Side-chain recognition between a nanobody and FKBP15-1

The target is the PPIase FKBP-type domain of peptidyl-prolyl cis-trans isomerase FKBP15-1 from Arabidopsis thaliana.

Target sequence: GDKIKVHYRGKLTDGTVFDSSFERGDPIEFELGTGQVIPGWDQGLLGACVGEKRKLKIPSKLGYGDNGSPPKIPGGATLIFDTELVAVN

Starting nanobody, numbered sequentially along the chain: QLQLVESGGGLVQAGGSMRLSCAASGSIITYIMGWHRQAPGKQRELVAAILDDSTYYDDSVKGRFTISRDNTKNTVYLQMNSLKVEDTAVYYCARHEPSPTLDEYWGQGTQVTVSS

The two are predicted to dock like this:
Amino acid sequence: GDKIKVHYRGKLTDGTVFDSSFERGDPIEFELGTGQVIPGWDQGLLGACVGEKRKLKIPSKLGYGDNGSPPKIPGGATLIFDTELVAVN
Amino acid sequence: QLQLVESGGGLVQAGGSMRLSCAASGSIITYIMGWHRQAPGKQRELVAAILDDSTYYDDSVKGRFTISRDNTKNTVYLQMNSLKVEDTAVYYCARHEPSPTLDEYWGQGTQVTVSS
């Protein structure tokens, strides 16, 4: 239930980067474990500490499913996120 | 709060053209912008999306619809050509919050009615 701030870079299994908070200069902020993000993030970031870096490999059913998030994330995609927990409120 | 306002809908004969606009109250740069539609009795469906130079089109509209944007006006467009009765729907503009979020901002929609 904690609000956290996370920097991340997301890519497909072929290495294509589809999003990066580092390029925007702002970490994303959300309440962990409440469904504000894809399930792979809610599960994969449990127990993370400030400053901790994690690589999350997320199968499509814990990501964006059969529909994806076009145009960058096709349906059925496995997602790879490099994450860094920046803050916990 | 981000607001999205669609305009340009109306009545058009089959085979005709129409251009929809979506004015955003904030930046659309670096976000996925999309057009969705909902026909009576059907689920809302993604029609077209744009991020940077990448675009997506549903198979039912490929070659007929073109999504574009003007970053200086924070406006997204949907040019609809060769309209069919089956394109009749309420068309909604959406901005996807950054991945990995599931949240989107939605406009109120604009009705497009294609008559035979």

All structures and binding effects described here come from computation rather than measurement.

The first step pairs L51Y with P100F in the binder, and predicted affinity falls sharply. In the starting template, L51 of CDR2 rests on target P71 and K72, while P100 of CDR3 sits among target Y8, I28, V37, I38 and W41, its backbone hydrogen-bonded to I38 and Y64. The variant cannot be placed reliably, so neither mutation can be singled out. Both are dropped.

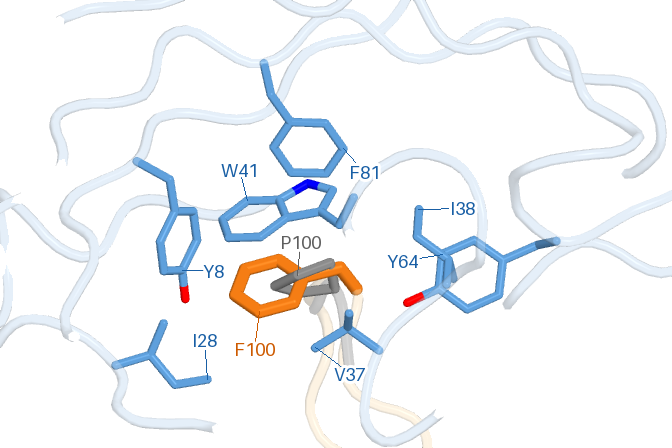
P100F among target Y8, V37, W41 and Y64, with the old side chain gray, the new one orange and target residues blue. The close-ups each come from a single predicted structure, whose polar contacts are dashed; the text counts only contacts that most of the models share.

P100M alone appears to impair modelled binding severely, and again no dependable structure emerges. Proline's compact ring probably suits this hydrophobic pocket while holding the backbone in position for its hydrogen bonds. Methionine is also hydrophobic, but longer and more flexible. Proline stays.

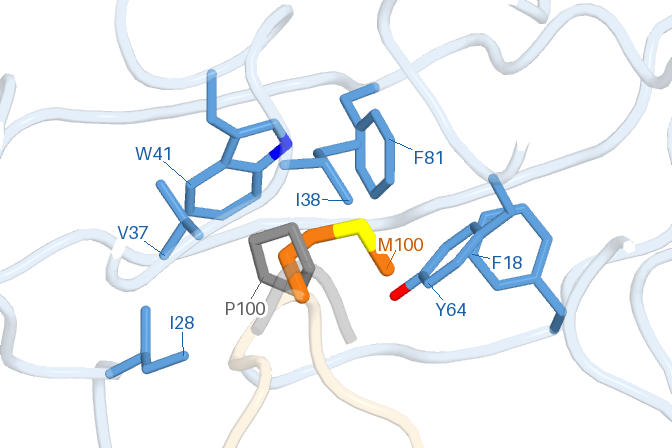
P100M beside target V37, W41, Y64 and F81.

Carrying T101F, the binder is predicted to attach much more firmly. Threonine at this CDR3 position touches target I28 and makes a backbone hydrogen bond to Y64. Phenylalanine keeps both and also reaches target V37. Covering more hydrophobic surface plausibly outweighs the contacts lost elsewhere, those of binder I32, P98 and S99 with target P71, R24 and D19, respectively. This variant becomes the template.

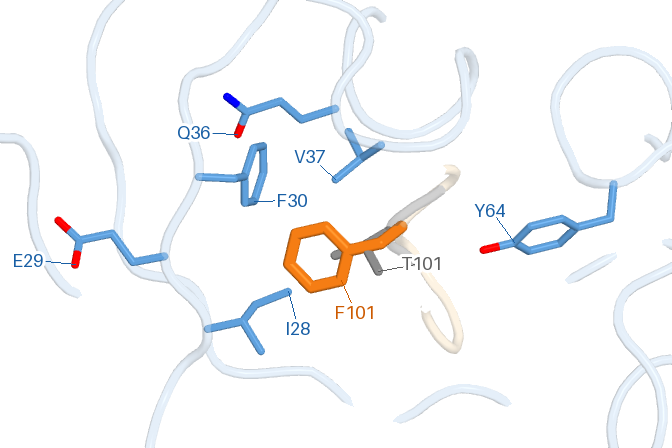
T101F with target I28, V37 and Y64.

If the binder takes on H96T, its engagement is expected to be enhanced. Neither residue at this CDR3 position holds a lasting contact with the target, but binder D52 gains a salt bridge to target K72. The benefit may be indirect, perhaps through loop shape. H96T joins the template.

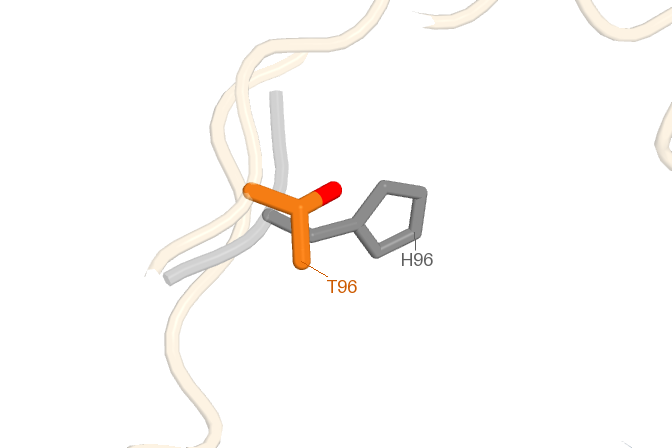
H96T, with no target residue near enough to be drawn.

Relative to the template, I32V with I50Y is predicted to bind far worse. Position 32 in CDR1 only grazes the target either way, and position 50 in CDR2 loses its faint contact with target P71. Although binder A49 now meets that proline, L51 leaves it, L46 leaves target P70, and the D52 salt bridge breaks. The pair seems to unsettle the surrounding patch and is discarded.

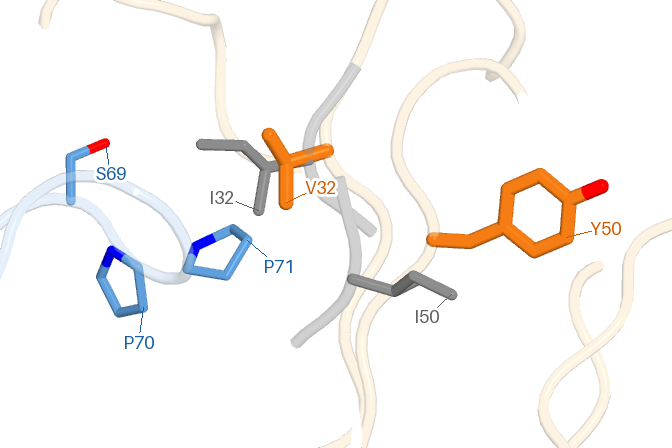
I32V and I50Y near target S69, P70 and P71.

The next step, S99W in CDR3, lowers predicted affinity. Serine lies against target F18 and Y64, with a backbone hydrogen bond to Y8. Tryptophan retains these and adds target D19, S69, K72 and I73, including a hydrogen bond to S69, but the binder's D52 salt bridge disappears. Accommodating the large ring may cost more than its contacts return, and serine is kept.

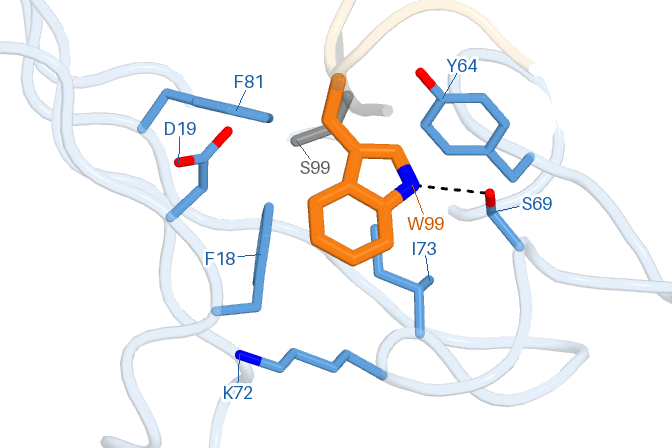
S99W among target F18, Y64, S69, K72 and I73.

F101R appears to have little effect on computed binding. Arginine preserves the contacts with target I28 and Y64, and trades packing against V37 for a hydrogen bond to the E29 backbone. Binder L102 also loses its backbone bond to target Q36. Arginine's long hydrocarbon stem may partly replace the ring while its polar tip makes up the difference. The template retains F101.

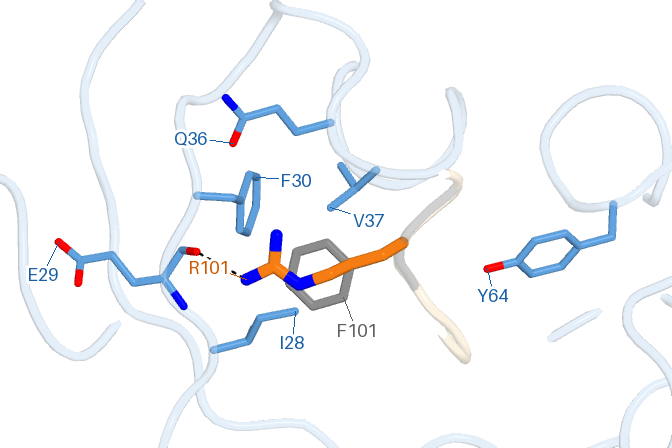
F101R with target I28, E29, V37 and Y64.

With I29D and F101P, the binder is expected to attach much less firmly. Binder I29 in CDR1 has no stable target contact to lose, whereas F101 covers target I28 and V37. Proline could remove that cover and distort the loop, but the variant has no trustworthy structure, and the new charge may also contribute. Neither mutation is kept.

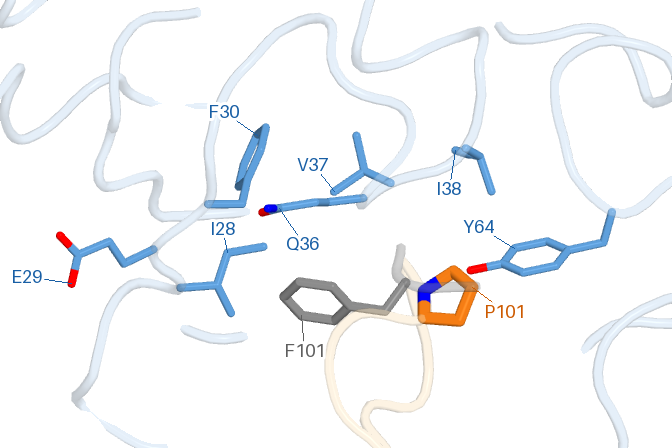
F101P near target I28, V37 and Y64.

If S99Y is introduced, modelled engagement is impaired. Tyrosine keeps serine's contacts, extends to target S69, K72 and I73, and hydrogen-bonds to the backbones of S69 and K72. These gains do not explain the decline, though a second unfavorable aromatic suggests a preference for a small residue. The template is unchanged.

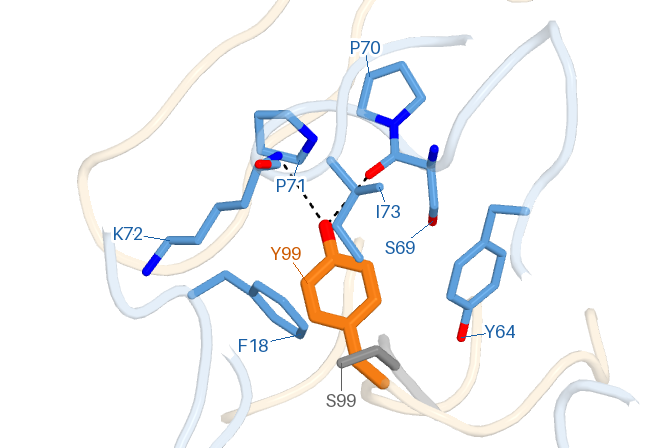
S99Y beside target F18, Y64, S69, K72 and I73.

Compared with the template, F101S is predicted to bind worse and is set aside. The backbone hydrogen bond to target Y64 survives, but packing against I28 and V37 is gone. Serine is presumably too short and polar to cover these hydrophobic side chains.

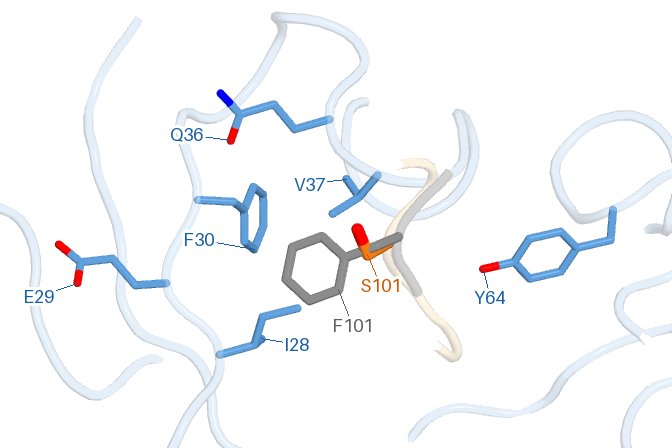
F101S with target I28, V37 and Y64.

Combining D52S with P100H sends predicted affinity steeply down. The pair removes both the CDR2 charge that meets target K72 and the proline that occupies the pocket, and no reliable bound arrangement is found. The P100M result makes loss of proline the likelier cause, though this step cannot separate the two. Both are rejected.

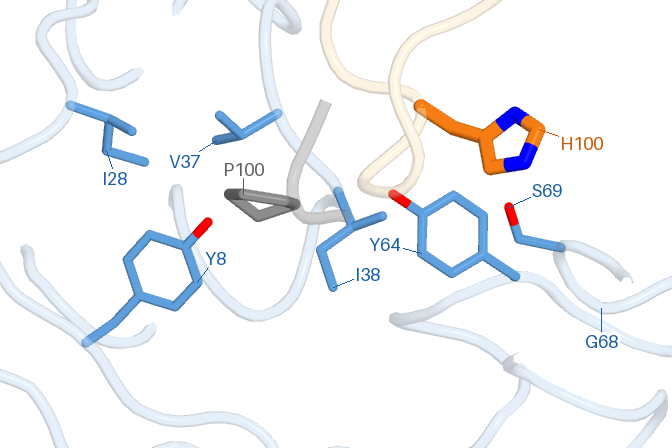
P100H laid onto the earlier design's pose, near target Y8, V37, I38 and Y64.

L51A with F101T appears to weaken modelled binding greatly. Alanine still touches target P71 and K72, but threonine gives up I28 and V37, and binder L102 parts from target Y64. New contacts from binder P98 and S99 to target D19 evidently do not compensate. The loss agrees with the earlier benefit of T101F, although shortening L51 may add to it. The template stands.

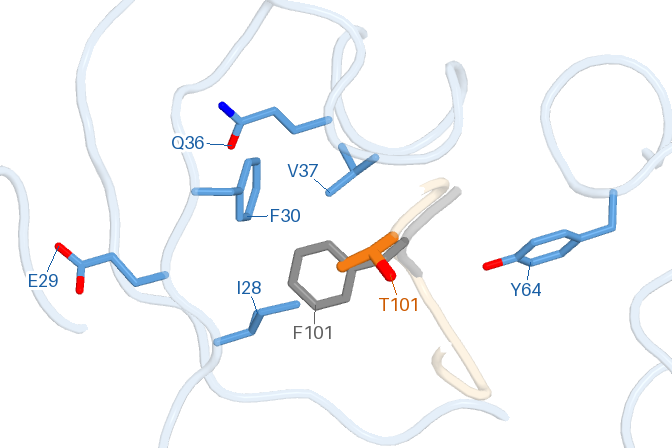
F101T beside target I28, V37 and Y64.

Bearing D52N and S99L, the binder is predicted to hold the target far less firmly. Asparagine forfeits the salt bridge to target K72, while leucine keeps serine's contacts and adds target I73. Extra bulk at 99 again accompanies a decline, but its share is unresolved. The pair is dropped.

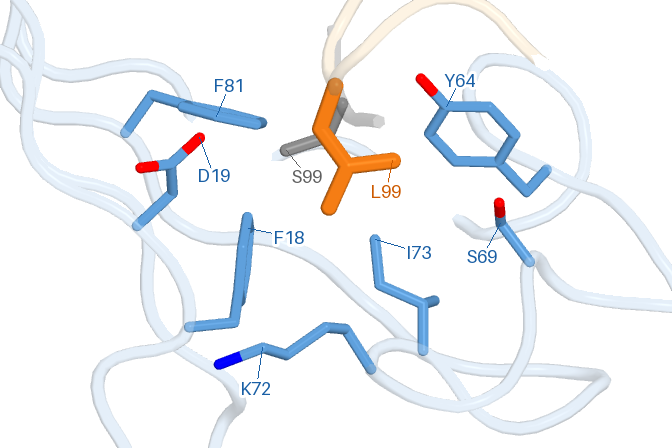
S99L among target F18, Y64 and I73.

If the binder acquires T55F and P100F, its engagement is expected to suffer badly. T55 in CDR2 merely brushes target P71, whereas P100 is central to the interface. The variant's placement is uncertain, so crowding of the pocket by phenylalanine is only an inference. Neither mutation goes forward.

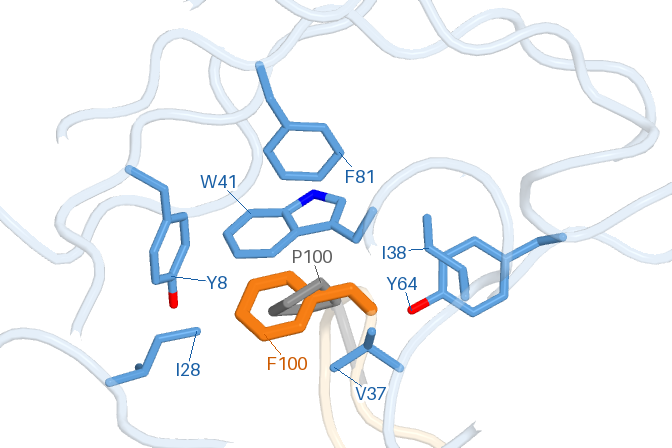
P100F among target Y8, V37, W41 and F81.

Against the template, L102R is predicted to bind about equally well. Leucine at this CDR3 position contacts target V37, I38 and Y64 and shares a backbone hydrogen bond with Q36. Arginine simply lies against Q36 and V37. The contacts do not show what offsets the losses, but the position seems tolerant. The template keeps L102.

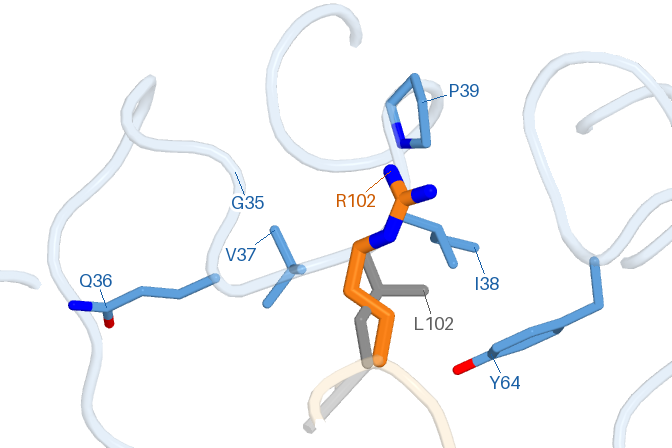
L102R with target Q36, V37, I38 and Y64.

With D52G, predicted affinity stays roughly level. The salt bridge to target K72 vanishes, and binder S54 hydrogen-bonds to that lysine instead. The bridge therefore looks dispensable, perhaps because a neighbor can supply another polar partner. The mutation is not adopted.

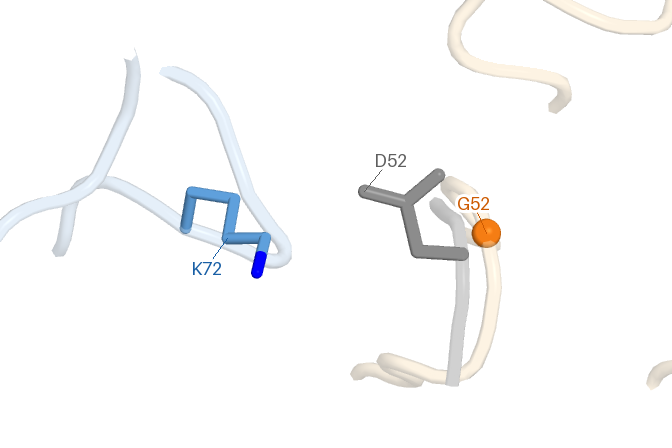
D52G beside target K72.

S54W appears to damage computed binding severely. Serine and tryptophan at this CDR2 position both touch target P71 and K72, so the contacts offer no explanation. There may be too little room for a bulky ring against this target loop. Serine remains.

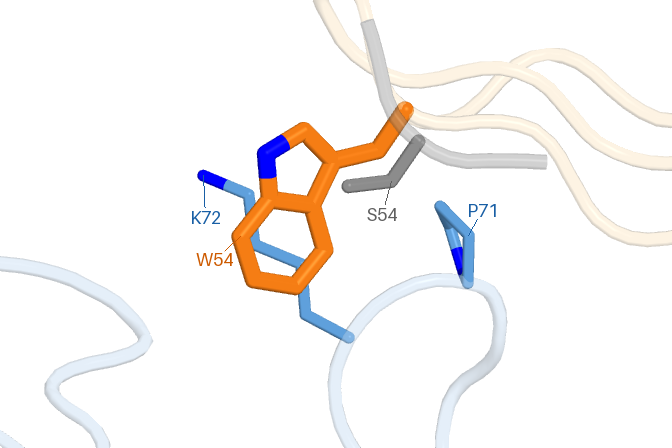
S54W against target P71 and K72.

Carrying F101R and L102H together, the binder is predicted to attach more firmly. Arginine again leaves target V37, keeps I28 and Y64, and bonds to the E29 backbone. Histidine gives up leucine's contacts with target Q36 and Y64, stays against V37 and I38, and adds hydrogen bonds to the backbones of G35 and V37. Since F101R alone is about neutral, the gain probably comes from histidine or from the combination. Both enter the template.

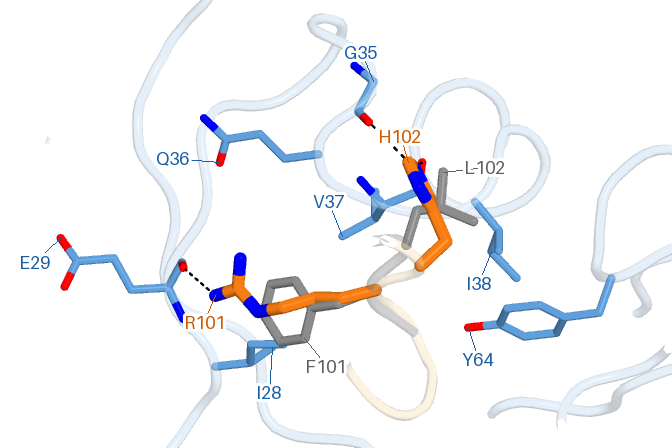
F101R and L102H with target I28, E29, G35, V37 and I38.

If this template takes on S99N, its predicted engagement is reduced. Serine here touches only target Y64, whereas asparagine lies against I28 and bonds to Y64 through its backbone. Binder P100 shifts from target I28 toward I38 and F81, while binder R101 and H102 lose their hydrogen bonds to target Y64 and G35, respectively. Even modest enlargement seems to disturb the loop, and S99 is retained.

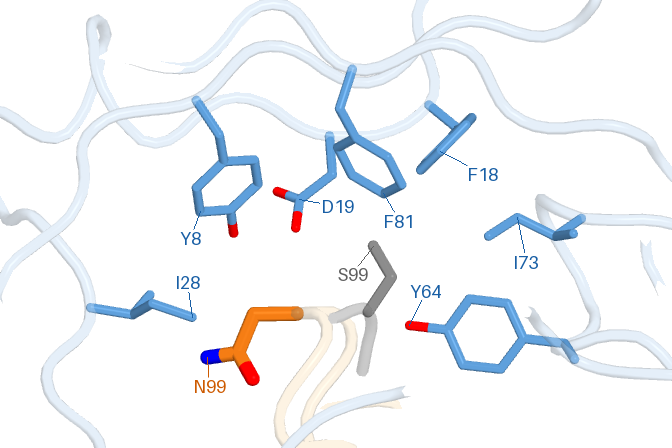
S99N near target Y8, I28 and Y64.

The best design overall carries H96T, T101R and L102H relative to the start. It is predicted to bind far better than the starting nanobody, and its interface is modelled with confidence.

Final sequence: QLQLVESGGGLVQAGGSMRLSCAASGSIITYIMGWHRQAPGKQRELVAAILDDSTYYDDSVKGRFTISRDNTKNTVYLQMNSLKVEDTAVYYCARTEPSPRHDEYWGQGTQVTVSS

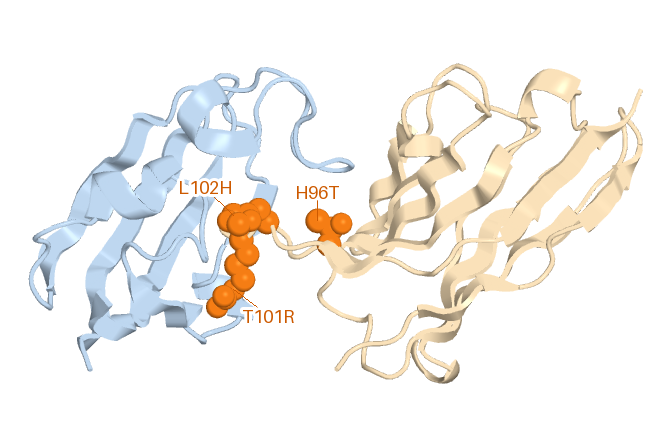
The whole final complex, with the target pale blue, the binder pale orange and side chains that differ from the start as orange spheres.

The predictions favor a binder whose CDR3 seats P100 in the hydrophobic pocket of target Y8, I28, V37 and W41; every variant lacking that proline fares far worse. Binder position 99 does best as a small serine, even though larger residues can touch more of the target. Position 101 favors a side chain with substantial nonpolar surface to lay over target I28, such as phenylalanine or arginine, rather than a short polar one. Arginine there works best beside histidine at 102, a pair that combines packing with hydrogen bonds to the target backbone. Threonine is preferred to histidine at binder position 96, apparently indirectly.

A second patch sets binder I32, L46, L51, S54 and Y56 against the target loop from P70 to K72, with the charge on binder D52 seemingly optional. Here the predictions argue against bulk at 54 and, less certainly, against changes at 50 and 51, which are tested only alongside other mutations.